Mutating a minibinder against a Fusarium stress-response A/B barrel protein

The binder covers a patch of the Fusarium stress-response A/B barrel domain-containing protein where a helix runs through a loop into a strand. This surface mixes nonpolar side chains, charges and exposed backbone, and the 69-residue minibinder meets it with two helices and its tail.

Target: MANRIHRITMFKMPSKDDQAVLLEQYNKLSANQQKDGKPYILSMVVGAADEDARSQGYHFVSKTEFASMEDMKYYDDECKAHNDLKTAVKTLGVQGVLTIYFKPQAIGGVDNA

Starting binder: QFVIRYGGGNLRFKSEEEAQRFSNRAIDIREKAKAAGGVEGLSEEERAILAAYLKNRQFFFDRLFKDQV

The predicted pose of the binder on its target:
Amino acid sequence: MANRIHRITMFKMPSKDDQAVLLEQYNKLSANQQKDGKPYILSMVVGAADEDARSQGYHFVSKTEFASMEDMKYYDDECKAHNDLKTAVKTLGVQGVLTIYFKPQAIGGVDNA
Amino acid sequence: QFVIRYGGGNLRFKSEEEAQRFSNRAIDIREKAKAAGGVEGLSEEERAILAAYLKNRQFFFDRLFKDQV
Repeated sequence: MANRIHRITMFKMPSKDDQAVLLEQYNKLSANQQKDGKPYILSMVVGAADEDARSQGYHFVSKTEFASMEDMKYYDDECKAHNDLKTAVKTLGVQGVLTIYFKPQAIGGVDNA
Repeated sequence: QFVIRYGGGNLRFKSEEEAQRFSNRAIDIREKAKAAGGVEGLSEEERAILAAYLKNRQFFFDRLFKDQV
């Protein structure tokens, strides 16, 4: 079974209006993402953070999954739909971005039992 | 180093951290103005900071966050 690359990007973005724009941009990304004419992002889950003191100022999160490092590099460097999102984000009030990626080392939960 | 137009001249940041502090402060000022219903309650300095940020949003995004998104 091939291991996916999991990627998390979180935004510090205090404006609720900006968060709504960002959410719509992720919806457009989901609809338009393609590599060689095919969708290639295997999973994408996006949302505004609920209020919590442990959030350390992060307001918004996206989680994506790719088949390989090559696909994640394509997402970073070449994906038109992702570039369109980056262009739109330039106008939003961003105070911080954290991106990490990983291959799962443990998988659990009742749905994976 | 980072340079933007500020007032009638240029503002130079010595580091990414300094540029980020400026950008974050400008965004907080924008939220303050939204909550107050306009910019009338901002000081002259706050208005200048906000104006510089709004004119340079692409610069701040490209230098601080583009590689993380």

All structures and binding effects here are model predictions, and experiments might disagree. Each trial mutates the template, the best design so far. Residues belong to the binder unless marked as the target's.

1. Q: In helix 2, Q58 touches target K90, and F61 lies against target V89 and K90. What do Q58->S and F61->L do? A: Predicted affinity falls sharply. S58 makes no lasting contact and L61 loses target V89, so the smaller side chains probably cover the target helix less well.

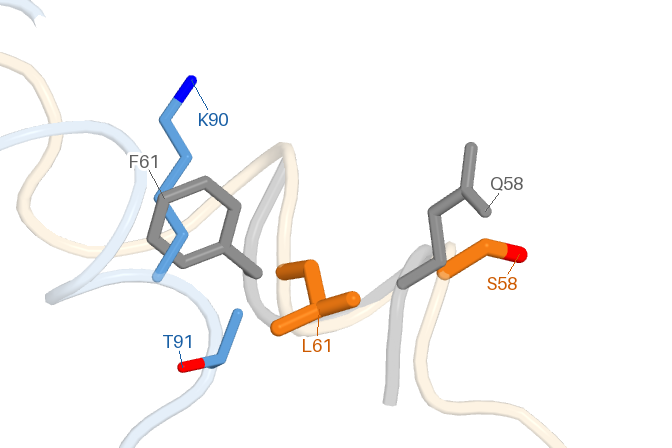
F61->L and Q58->S by target K90 and T91, with the old binder overlaid on the new pose (old side chains gray, new orange, target blue). The close-ups each come from a single predicted structure, whose polar contacts are dashed; some don't hold up in repeat predictions, and the text doesn't count them.

2. Q: D28 hydrogen-bonds to target Q95, and D62 forms a salt bridge with target K90. How do D28->E and D62->S fare? A: The variant ranks lower. E28 keeps its bond, but neutral S62 only grazes the lysine, making the lost charge pair the likelier cause.

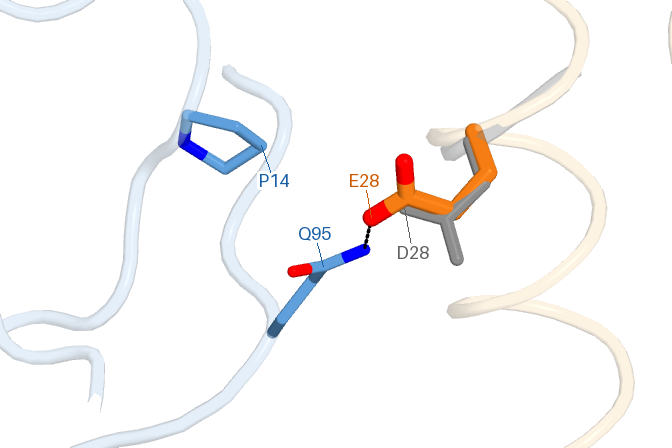
D28->E beside target P14 and Q95.

3. Q: I27, in helix 1, nestles among target P14, G93, V94 and Q95, while R57 hydrogen-bonds to target T91's backbone. What follows I27->M and R57->K? A: The pair is predicted to be very damaging. No reliable pose emerges, so contacts cannot explain why.

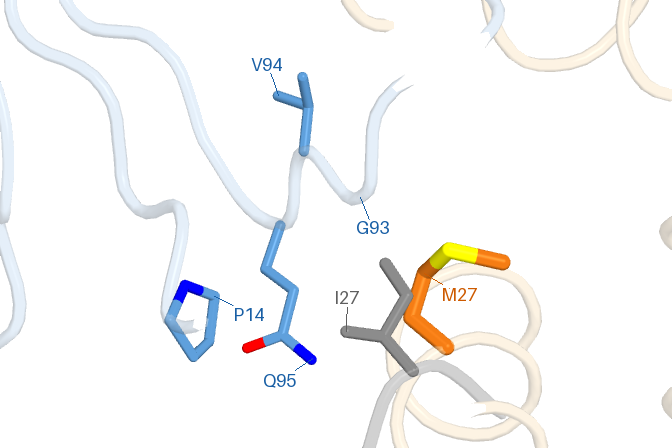
I27->M among target P14, G93, V94 and Q95.

4. Q: N24 makes a backbone hydrogen bond with target Q95. The terminal V69 touches target F11 and V97, with backbone bonds to target R7 and H82. What about N24->Q and V69->Q? A: This design ranks far lower. Its placement is uncertain, and neither mutation can be singled out.

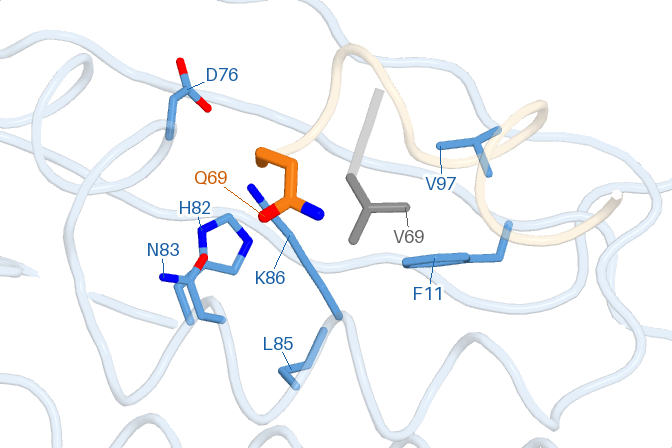
V69->Q overlaid on the earlier pose, near target F11, H82 and V97.

5. Q: D28 bonds to target Q95, and E31 rests on target P14 and S15. What happens with D28->P and E31->Q? A: Predicted affinity falls steeply, and no dependable pose is found. Proline may distort helix 1, though it is not tested alone.

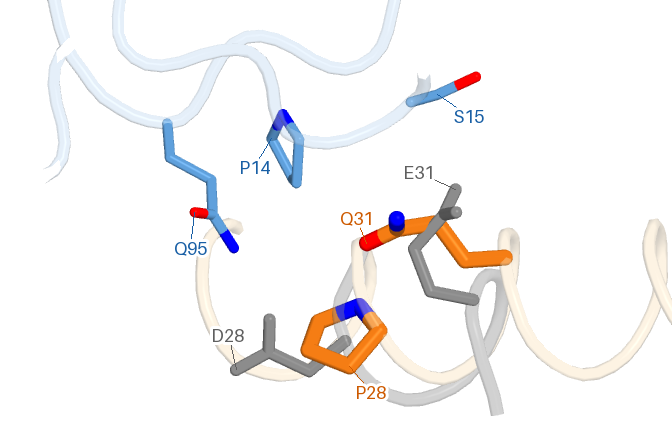
D28->P and E31->Q near target P14, S15 and Q95.

6. Q: F65 lies along target V94 through V97, while Q68 touches target V97 and makes a backbone bond with target T99. Do F65->H and Q68->N matter? A: They are predicted to be tolerated, ranking about level, and the template stays. N68 keeps the same contacts. H65 loses target G96 but bonds to target V94's backbone, perhaps an even trade.

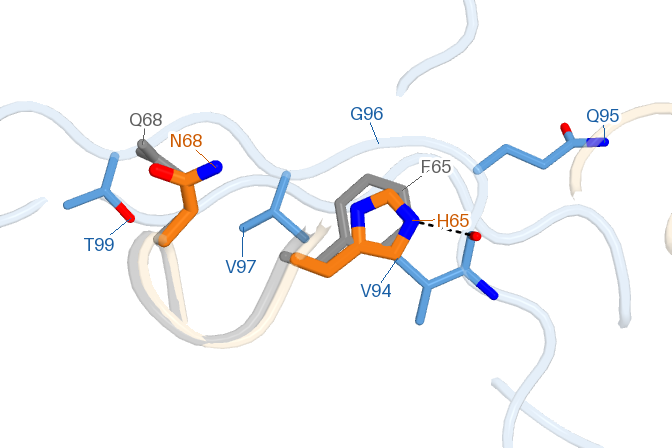
F65->H and Q68->N along target V94 through V97 and T99.

7. Q: S23 only brushes target V94, while V69 sits against target F11 and V97. What comes of S23->I and V69->H? A: The design ranks lower. I23 remains peripheral, and H69 leaves target V97 for target K86 and V89, suggesting that compact valine fits better.

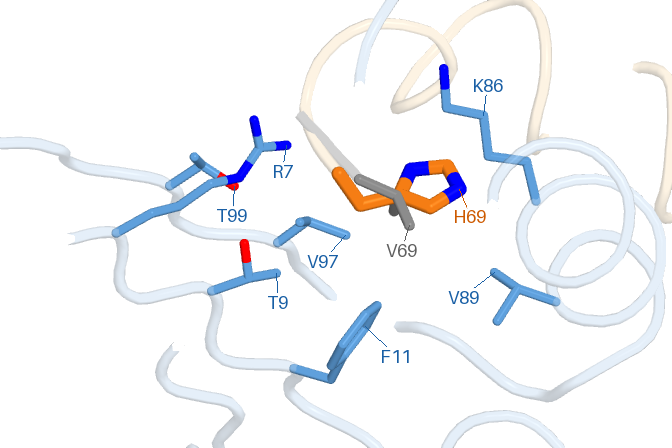
V69->H near target F11, K86, V89 and V97.

8. Q: I27 spans target P14 and G93 through Q95, and E31 meets target P14 and S15. How do I27->T and E31->G do? A: There is a large fall in predicted affinity. T27 bonds to target Q95 but loses target P14 and V94, G31 disengages, and D62 loses its salt bridge. Reduced nonpolar contact and a more flexible helix may both contribute.

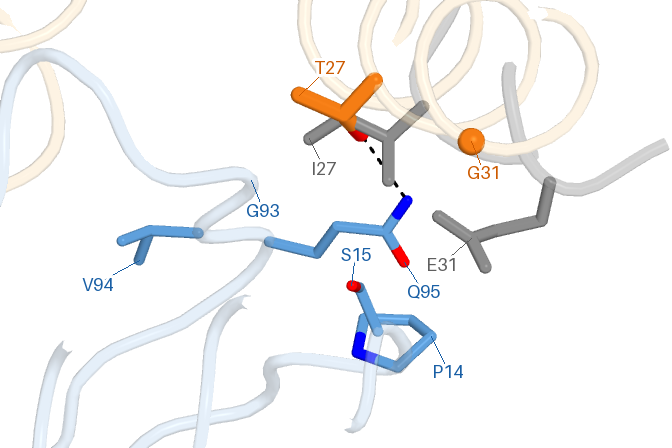
I27->T and E31->G by target P14, S15 and G93 through Q95.

9. Q: F61 covers target V89 and K90, and D62 pairs with that lysine. What if F61->M joins D62->M? A: The combination is predicted to be damaging. M61 retains only target K90, and M62 holds no stable contact. As in trials 1 and 2, the ring, the charge or both seem to matter.

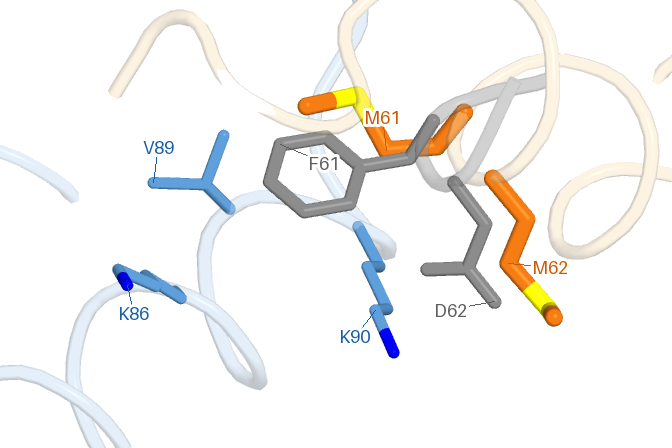
F61->M and D62->M facing target K86, V89 and K90.

10. Q: Q58 touches target K90, and Q68 meets target V97 and T99. Where do Q58->E and Q68->L lead? A: Predicted affinity rises, and this becomes the template. The contact partners are unchanged. Glutamate may complement the lysine's charge and leucine may suit the nonpolar valine, but their contributions are not separated.

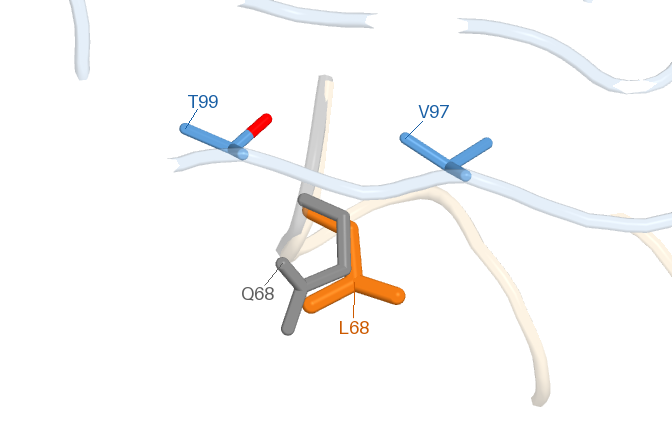
Q68->L beside target V97 and T99.

11. Q: E31 rests on target P14 and S15, while Y53 skims target L92 and G93. What do E31->L and Y53->V bring? A: The variant ranks lower. Neither new residue stays in contact, the binder shifts, and Q20 and N24 lose their bonds to target Q95. The old residues may help position the helices.

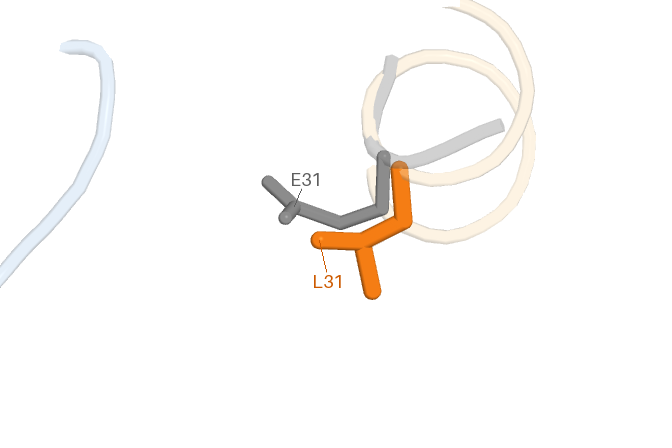
E31->L, with the old binder overlaid on the new pose and no target residue close enough to draw.

12. Q: D28 bonds to target Q95, and L68 leans on target V97. How about D28->A with the reversal L68->Q? A: Predicted affinity falls. A28 scarcely reaches its partner, while Q68 keeps leucine's contacts. The missing hydrogen bond, the more polar residue at 68, or both could be responsible.

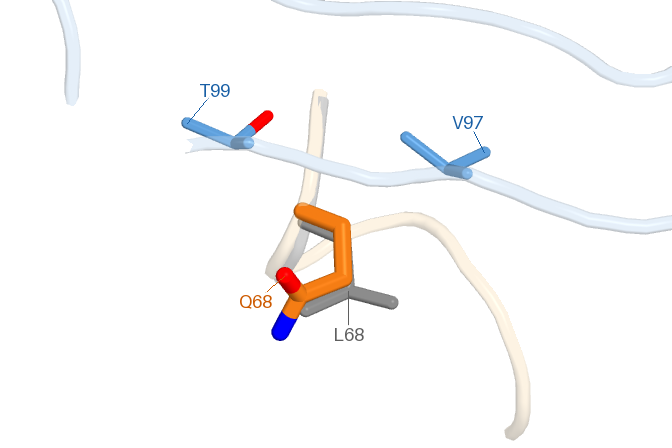
L68->Q beside target V97 and T99.

13. Q: R30 forms a salt bridge with target D18, and F65 lines target V94 through V97. What is the effect of R30->L and F65->W? A: The ranking hardly moves, and the template stays. L30 loses the bridge and Q20 its bond to target Q95, while W65 adds a bond to target V94's backbone. Gains and losses may cancel.

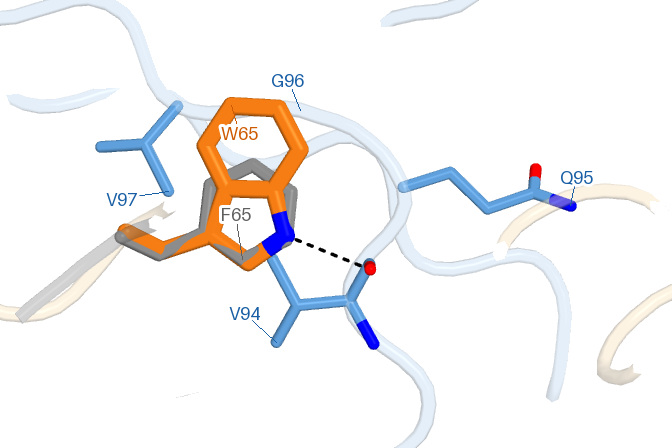
F65->W along target V94 through V97.

14. Q: With R30 paired to target D18 and E31 against target P14 and S15, how do R30->D and E31->F fare? A: They are predicted to be severely damaging. D30 loses contact, F31 just brushes target P14, and K34 loses its bond to target S15. Aspartate may also repel the acidic target D18, which leucine would not.

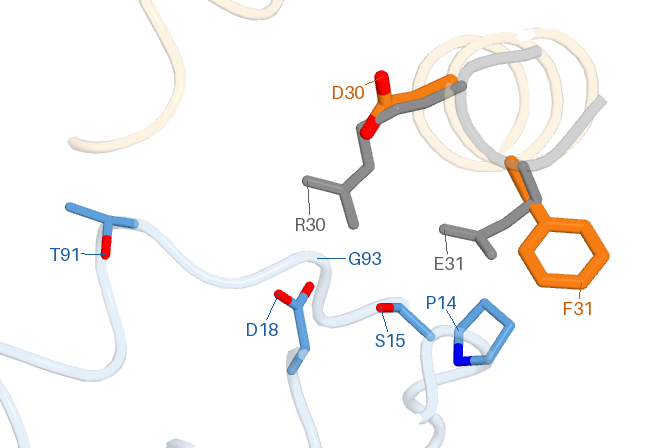
R30->D and E31->F near target P14, S15 and D18.

15. Q: F65 lines target V94 through V97, and V69 touches target F11 and V97. What follows F65->Y and V69->R? A: The design ranks lower. Y65 gains bonds to the target backbone, but R69 trades its nonpolar partners for target D76 and D77, and L68 loses its bond to target T99. Displacing the tail plausibly outweighs the new bonds.

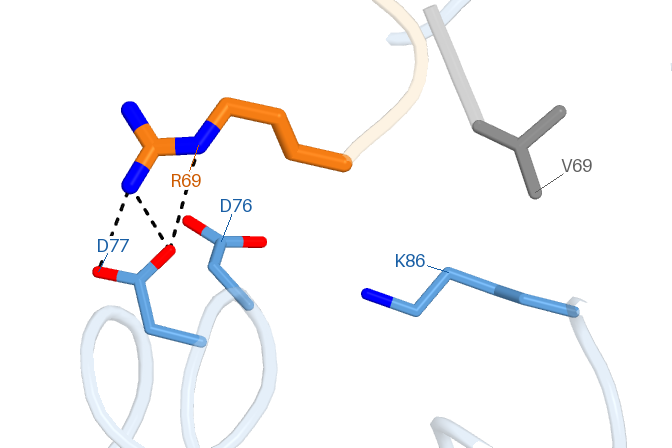
V69->R near target D76, D77 and K86, with the old binder overlaid on the new pose.

16. Q: R57 bonds to target T91's backbone, and F65 lies along target V94 through V97. What about R57->Q with F65->Y? A: This pair ranks higher and is carried into the template. Q57 preserves the bond, while Y65 keeps the ring's contacts and bonds to target Q95's backbone. The hydroxyl may help, though Q57 could contribute too.

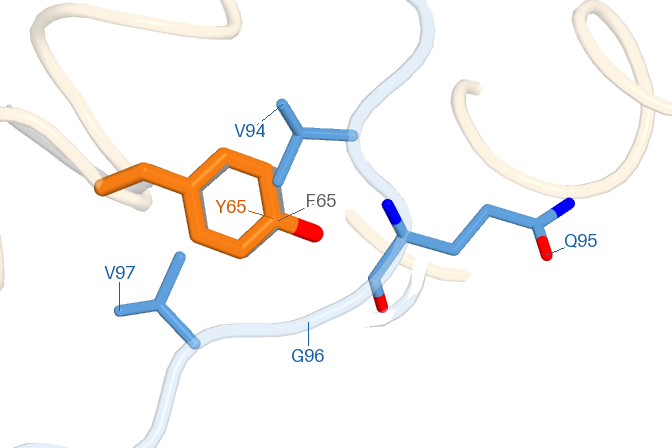
F65->Y along target V94 through V97.

17. Q: R30 pairs with target D18, and F61 now covers target K86, V89 and K90. What do R30->W and F61->I do? A: Predicted affinity falls sharply. There is no trustworthy pose to explain it, although the result fits the earlier replacements of F61.

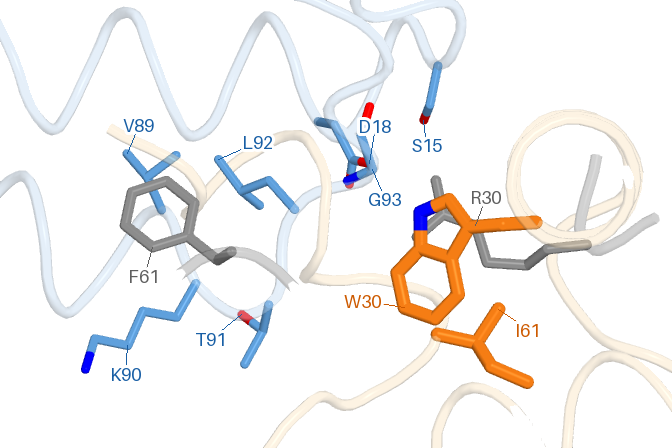
R30->W and F61->I overlaid on the earlier pose, near target D18, V89 and K90.

The best design comes from trial 16. It ranks higher than the start and carries R57->Q, Q58->E, F65->Y and Q68->L.

Final binder: QFVIRYGGGNLRFKSEEEAQRFSNRAIDIREKAKAAGGVEGLSEEERAILAAYLKNQEFFFDRLYKDLV

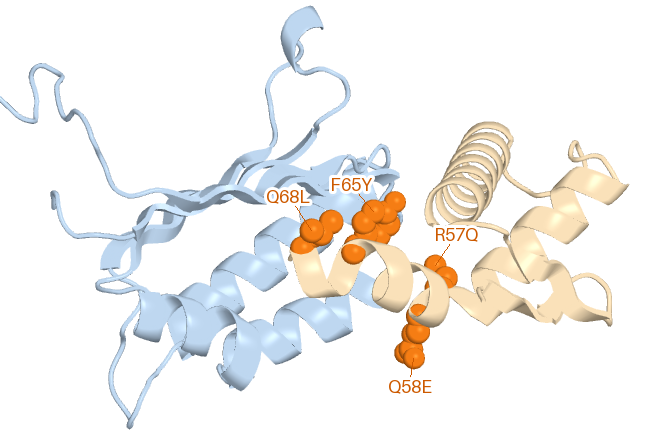
The final complex, with the target pale blue, the binder pale orange and the mutated side chains as orange spheres.

What does this target want? Because the mutations come in pairs, preferences at single positions are inferences. The predictions favor a well-fitted nonpolar core: branched I27 against target P14 and G93 through Q95, aromatic F61 on the target helix, L68 on target V97, and compact V69 by target F11. Position 65 accepts several aromatic rings, and the best design has a tyrosine that also bonds to the target backbone.

Around that core, they favor acidic E58 and D62 beside target K90, Q57 bonding to target T91, and Q20, N24 and D28 bonding to target Q95. E31 is worth keeping by target S15, while R30's salt bridge appears more negotiable. They disfavor designs that put proline or glycine in helix 1, face target D18 with an acid, remove the ring at 61 or the charge at 62, or place a larger, polar side chain at 69.